Target, a DUF6950 family protein from Sedimenticola selenatireducens: MMRLDGWEKRLMELLQAAHDRPFEWGNHDCALFAAAGVLAITGNDVAADVRGHYSSAKGALKVLKTLGMADLESATTHLLGNPVDTRLAGRGDVVLVETANGPTLAICAGIYAFAPGEKGSIAMARHAWRNAWKVG

Starting design, an 85-residue minibinder: MKYEVEEIKEVSEEIKALANLLAKAAKRGNLIPSDESEEIEPVIYEEFPEEDIELAVPFEYNDELYAFVFTKDGIRRYKVKRIKQ

In silico complex, binder last:
């Protein structure tokens, strides 16, 4: 999949629009937010079949199992290809971040990556990233 | 590594937007800073000790370092240079 013209502006607009939105399973969670980033950058909605079809952590896990995926890393690899070294991640790429609550997906915006959090977006510096996937 | 700062007047809309997102995350306790950001902050406080700095937000954009400094009198914007020792 290729990046659209004007992807830089669309990415920033997405980050700005989402910044005050609290985390919500099935509508605004780390996986759906990463997919929204892919959509903004490439026009491809990789979450079209799952958005709105679960409302809890258990529901999200069930969706992963239905898709035949063991975890977020496997699902992201299936959709975006093999991961790369996190030093190669740039703006608009997807990263997997180690957090106190387990691994979470985030959208890279430079040396920080953003993900939904309870009170709005969380920004996490590069040293916390475990995996990266190129978008486009 | 040492850092030097130079105040700048103009930055792109993308840089301003990123700085504001990071500042908002920081104010919420939602920012996990880089080691480099923590090294830059003291340099900012030394370069302009007379300012009442409420928040300093160092960050990188396109391999260039910036810092937005939020003060009681407004926002000050800096380019940050890495100086090899």
């Amino acid at each position: 999949m290729m990046r659209l013209d004007g992807w830089e502006k669309r990415l920033m607009e997405l980050l700005q629009a989402a910044h005050d939105r609290p985390f919500e399973w099935g509508n605004h969670d780390c996986a759906l937010f990463a997919a929204a980033g892919v959509l903004a950058i490439t026009g491809n909605d990789v979450a079209a079949d799952v958005r709105g079809h679960y409302s809890s952590a258990k529901g999200a896990l069930k969706v992963l199992k239905t898709l035949g995926m063991a975890d977020l890393e496997s699902a992201t690899t299936h959709l975006l290809g093999n991961p790369v070294d996190t030093r190669l991640a740039g703006r608009g790429d997807v990263v997997l971040v180690e957090t106190a609550n387990g691994p979470t997906l985030a959208i890279c915006a430079g040396i920080y990556a953003f993900a939904p959090g309870e009170k709005g977006s969380i920004a996490m510096a590069r040293h916390a990233w475990r995996n990266a996937w190129k978008v486009g | 590594m040492k850092y030097e700062v130079e105040e700048i007047k103009e930055v792109s809309e993308e840089i301003k937007a990123l700085a504001n997102l990071l500042a908002k995350a920081a104010k919420r306790g939602n920012l996990i800073p880089s080691d480099e950001s923590e090294e830059i902050e003291p340099v900012i406080y030394e370069e302009f000790p007379e300012e009442d700095i409420e928040l300093a937000v160092p960050f990188e954009y396109n391999d260039e370092l910036y810092a937005f400094v939020f003060t009681k009198d407004g926002i000050r914007r800096y380019k940050v240079k890495r100086i090899k020792q």

The binder's first helix lay against target M12, L15, Q16, H19, Y112 and F114, with salt bridges to target D20. The following loop paired its backbone with target A123 and A125, while binder residues 60–62 met target I111 and R91. All structures and effects on binding described here were computed, not measured. Every change was made in the binder.

With the starting design as the baseline, L18→V, R28→N and N30→W greatly lowered predicted affinity. Binder L18 had rested on target F114, R28 had paired with target D20, and N30 had hydrogen-bonded to the backbone of target S121. The mutant could not be placed reliably, so its contacts were unknown.

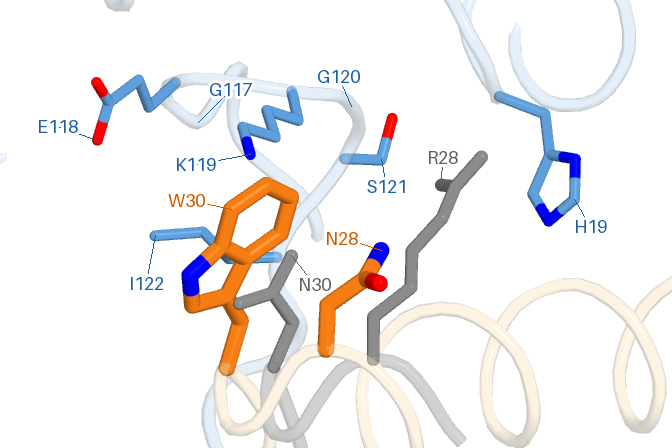
N30→W and R28→N are shown near target H19 and G117–I122, with old side chains gray, new ones orange and target residues blue. The close-ups each come from a single predicted structure, whose polar contacts are dashed; a bond that most other predictions lack is treated as absent in the text.

Versus the starting design, the S34→W, F59→Y mutant was predicted to bind about equally well. The W34 backbone hydrogen-bonded to target Y112 and Y59 leaned on target I111, but binder S37 lost its hydrogen bond to Y112. These effects may have cancelled, and neither change was kept.

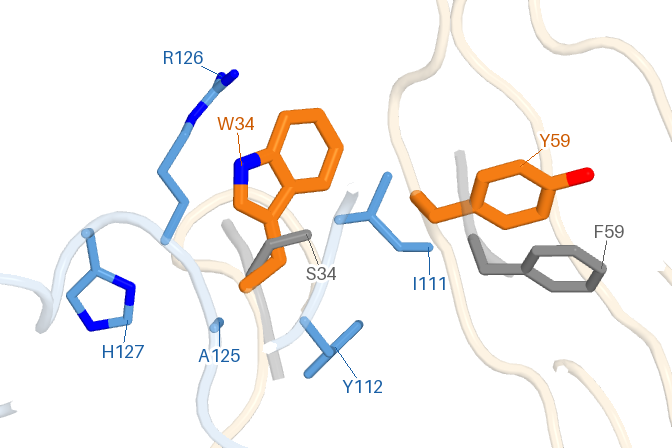
S34→W and F59→Y are shown with target I111, Y112 and A125–H127.

S34→D, P58→A and Y61→L rendered the binder more potent in the model than the starting design. D34 settled against target A125, which serine had only grazed, while position 58 stayed peripheral. L61 kept contact with target R91 without tyrosine's hydrogen bond. Elsewhere, binder E14, R28 and F59 gained interactions with target R91, H19 and Y112, respectively, perhaps outweighing a lost salt bridge from binder K24 to target D20. All three changes were carried forward.

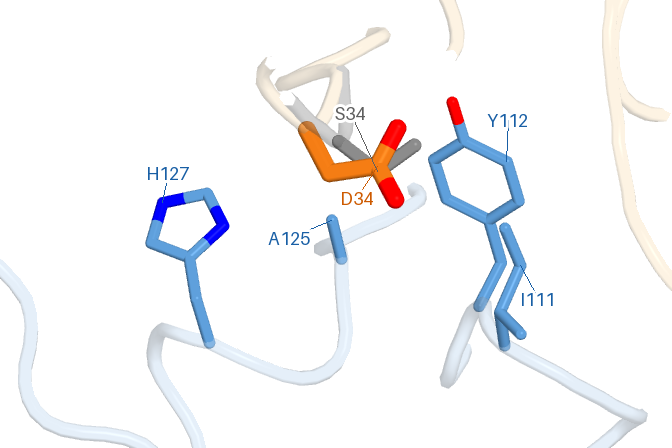
S34→D is shown with target I111, Y112, A125 and H127.

Against this new baseline, L31→W and P33→L sharply lowered predicted affinity. W31 reached target A123 as well as Y112, and position 33 remained marginal. Binder E14 and R28 lost packing against target R91 and D20, respectively, suggesting that the bulkier loop disturbed the fit elsewhere.

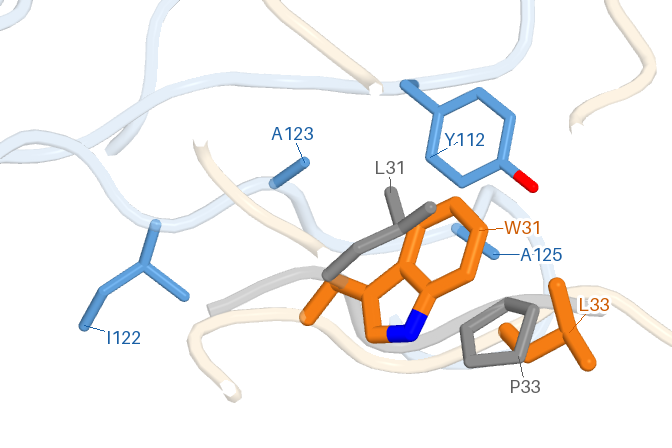
L31→W and P33→L are shown with target Y112, I122, A123 and A125.

Versus the best design so far, the A17→Q, L31→I mutant was modelled as a similarly good binder. Q17 added target Q16 to its contact with M12, and I31 added target A123 to Y112. Binder R28, however, lost interactions with target H19 and D20, possibly offsetting the gains. The changes were dropped.

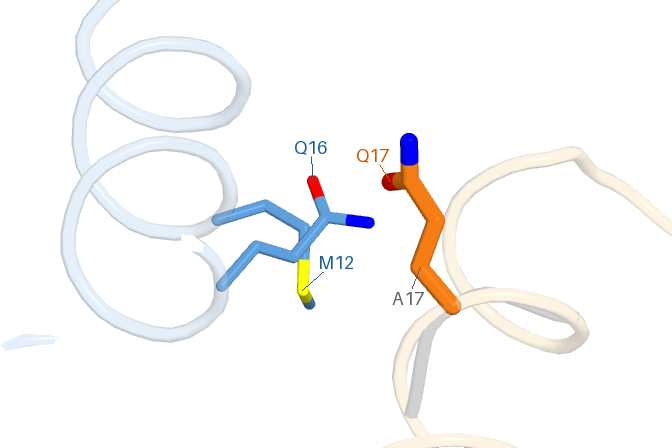
A17→Q is shown with target M12 and Q16.

L18→E and E60→W left the binder less potent, as computed, than the best design so far. E18 exchanged leucine's contact with target F114 for hydrogen bonds to the backbone of target I111 and Y112, perhaps a poor return for burying a charge. W60 lost the packing and backbone pairing that glutamate had made with target I111.

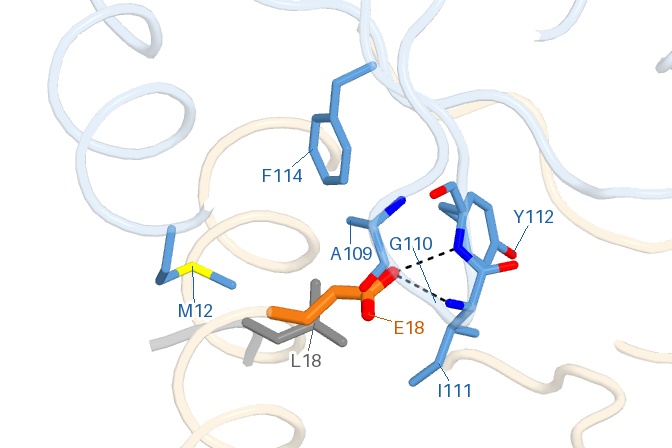
L18→E is shown with target M12, A109–Y112 and F114.

With the best design so far as the baseline, K24→L and N62→D raised predicted affinity. L24 lay against target H19, as lysine had. D62 turned a glancing contact with target R91 into a salt bridge, a plausible source of the gain, although neither change was tested alone. Binder D34 also engaged target I111 and Y112, while R28 traded its salt bridge with target D20 for a hydrogen bond to the backbone of target K119. Both changes were kept.

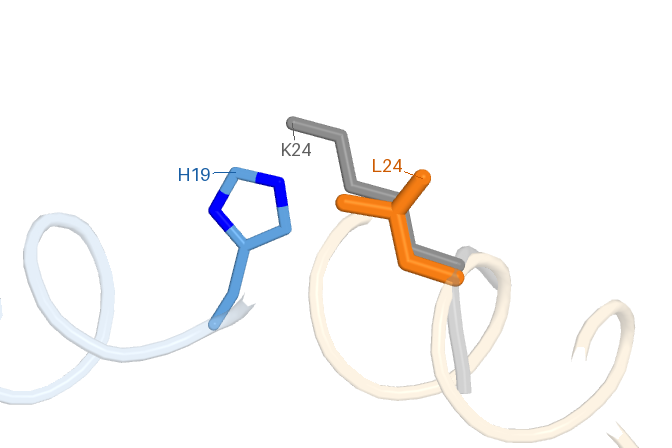
K24→L is shown with target H19.

Versus that design, the L18→M, R28→G mutant was predicted to be much the weaker binder. M18 still touched target F114 and added A109. Glycine, lacking a side chain, gave up arginine's hydrogen bonds to the backbone of target H19 and K119, which seemed the likelier cause.

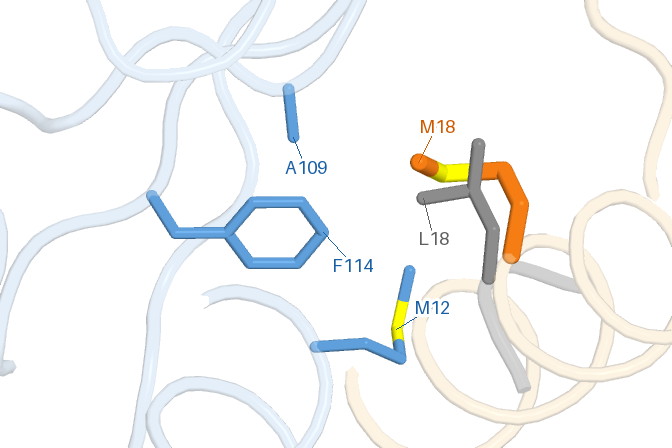
L18→M is shown with target M12, A109 and F114.

P42→K, Y45→R and R77→L made the modelled binder far less potent than the best design so far. None of these positions touched the target consistently, before or after, so direct contacts did not explain the result. Binder D34 and F59 lost packing against target I111 and Y112, respectively, possibly through an effect on the binder's fold.

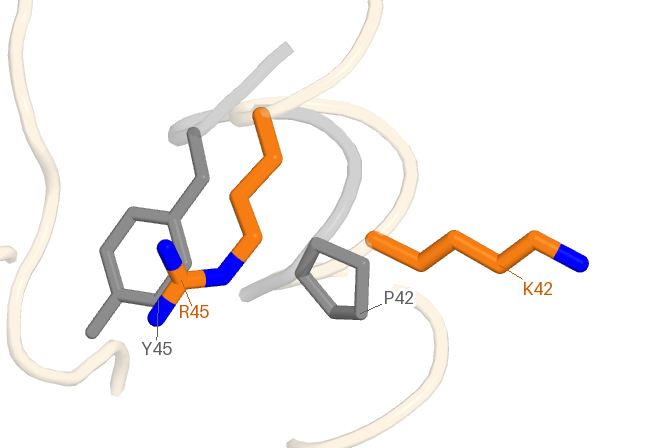
P42→K and Y45→R are shown, with no target residue near enough to draw.

Relative to the best design so far, F59→Y and D62→W greatly reduced predicted affinity. Y59 added target I111 to its contact with Y112, while W62 lay against target R91 without the salt bridge. Because F59→Y had appeared in a neutral mutant, the lost charge pair was the stronger suspect.

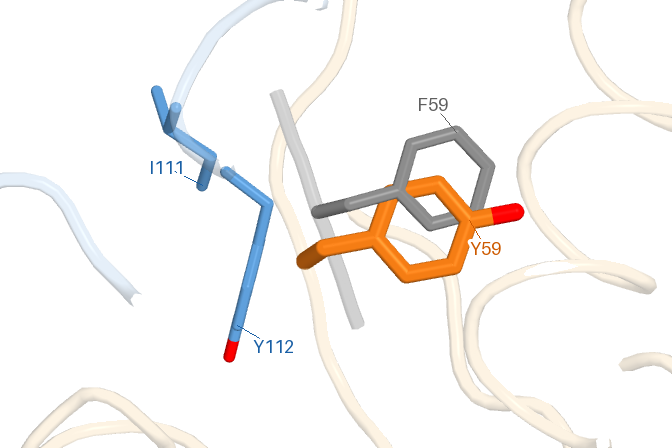
F59→Y is shown with target I111 and Y112.

Versus the best design so far, the E14→R, L18→V, D62→W mutant was expected to bind far more weakly. No dependable placement emerged. The changes removed both acidic partners of target R91, introduced a potentially repulsive arginine and shortened the side chain that had met target F114.

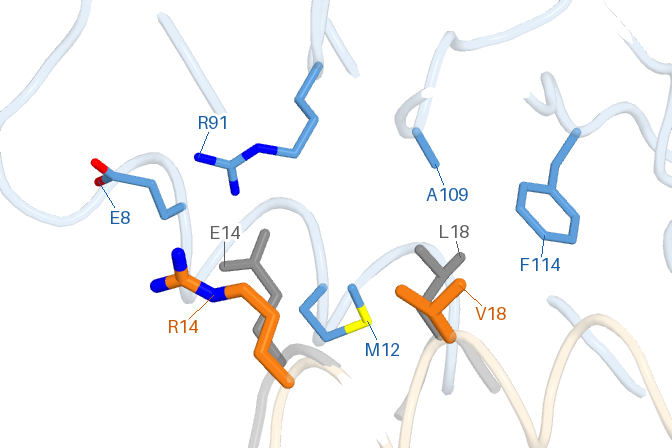
E14→R and L18→V are shown with target E8, M12, R91, A109 and F114.

E14→K, D35→R and L61→E were predicted to render the binder less potent than the best design so far. E61 formed a salt bridge with target R91, and R35 moved against target H127. However, binder positions 14 and 62 lost their bridges to R91, and K14 put a like charge beside it, which probably outweighed the new pairing.

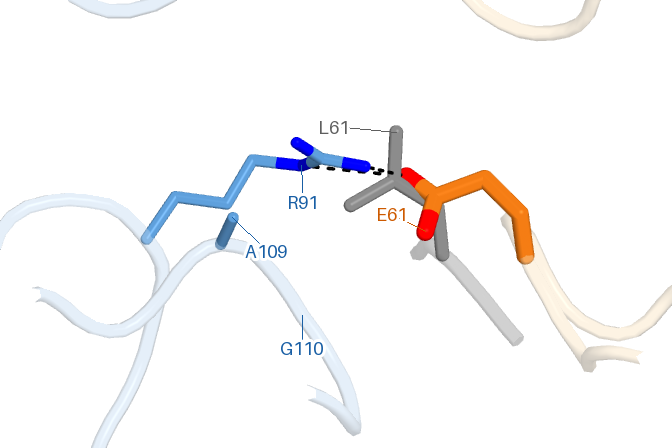
L61→E is shown with target R91, A109 and G110.

With the best design so far as the baseline, A25→F and D34→V steeply lowered computed affinity. The bound arrangement was uncertain. A25 had just reached target S121 and A123, where a phenyl ring may not fit, and branched valine may have disturbed the loop where D34 had met target I111 and Y112.

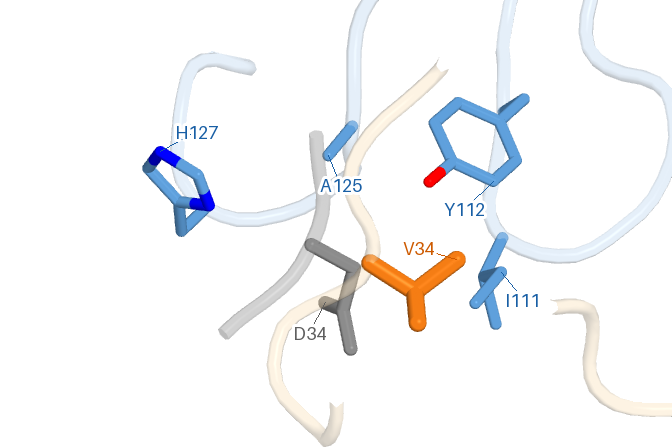
D34→V is shown laid onto the earlier design's pose, with target I111, Y112, A125 and H127.

Compared with the best design so far, the L18→T, L61→P mutant was a far weaker binder in the model. The shorter T18 no longer reached target F114, and P61 left target R91. Proline may also have distorted the strand, since neighboring binder E60 stopped packing against target I111.

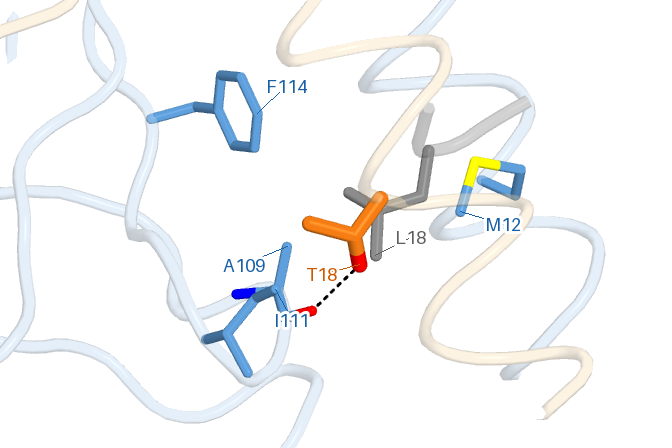
L18→T is shown with target M12, A109, I111 and F114.

N20→E and S37→M made the binder more potent, by prediction, than the best design so far. Binder position 20 made no lasting target contact in either form. M37 replaced serine's hydrogen bond to target Y112 with nonpolar contact against target I111, which may have suited this hydrophobic patch. Binder R28 regained its salt bridge with target D20 while releasing K119, and the P33 backbone hydrogen-bonded to target H127. Both changes were carried forward.

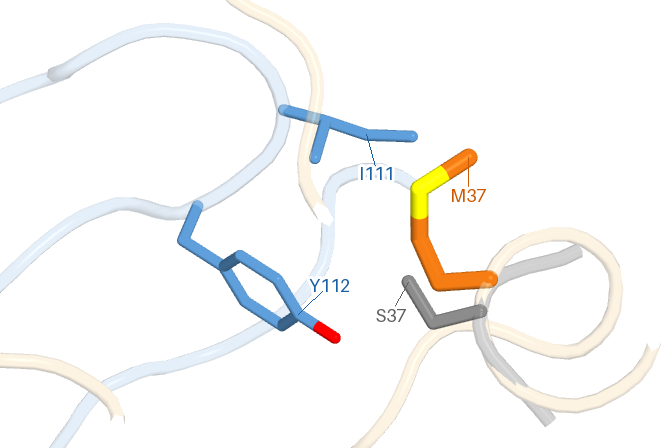
S37→M is shown with target I111 and Y112.

From that baseline, P33→G and L61→S greatly lowered predicted affinity. G33 lost the backbone hydrogen bond to target H127, perhaps because glycine loosened the loop, and the small S61 lost leucine's contact with target R91. The salt bridge from binder R28 to target D20 also disappeared.

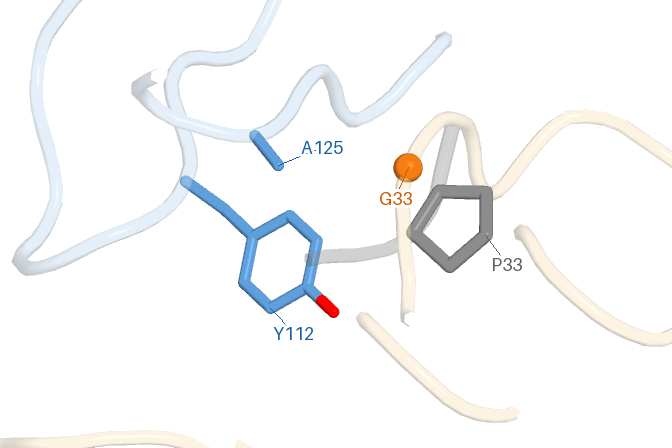
P33→G is shown with target Y112 and A125.

Versus the best design so far, the K16→R, E41→M mutant was predicted to be about as good a binder. R16 only brushed target Q16, and position 41 stayed off the interface. Contacts shifted at binder R28, P33 and D34 with little apparent net effect, and the changes were not kept.

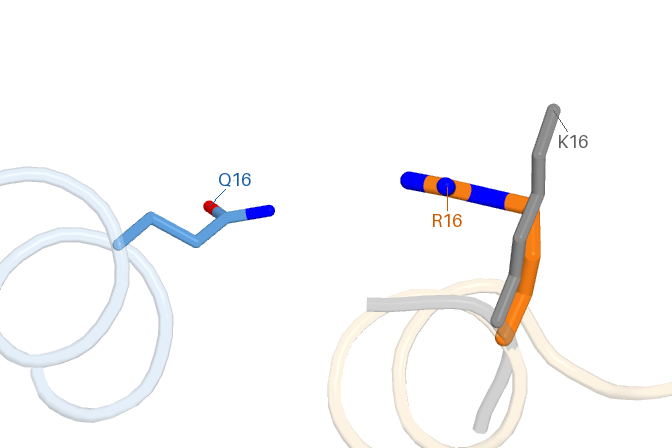
K16→R is shown with target Q16.

The best design overall carried N20→E, K24→L, S34→D, S37→M, P58→A, Y61→L and N62→D. Its interface was modelled with confidence, and it was predicted to bind far better than the starting design.

Final design: MKYEVEEIKEVSEEIKALAELLALAAKRGNLIPDDEMEEIEPVIYEEFPEEDIELAVAFELDDELYAFVFTKDGIRRYKVKRIKQ

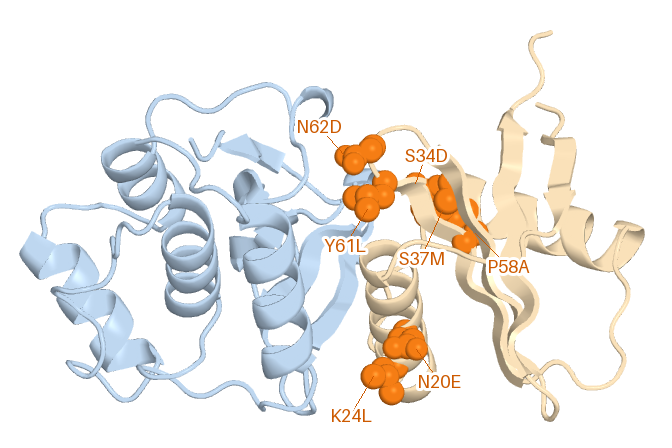
The final complex is shown with the target pale blue, the binder pale orange and side chains that differ from the start as orange spheres.

Because changes were always combined, preferences at single positions remained inferences. The predictions favored acidic side chains at binder positions 14 and 62 around target R91, with leucine at 61. They favored nonpolar cover from binder L18, L21, L22, L31, M37 and F59 over target I111, Y112 and F114, with L24 against target H19. They also favored arginine at binder position 28 for target H19 and D20, and intact backbone hydrogen bonds from binder residues 30–34 and E60. Mutants fared worse when they replaced binder L18 or R28, put a positive charge at 14 or tryptophan at 62, added large aromatics at 25, 30, 31 or 60, or removed the proline at 33.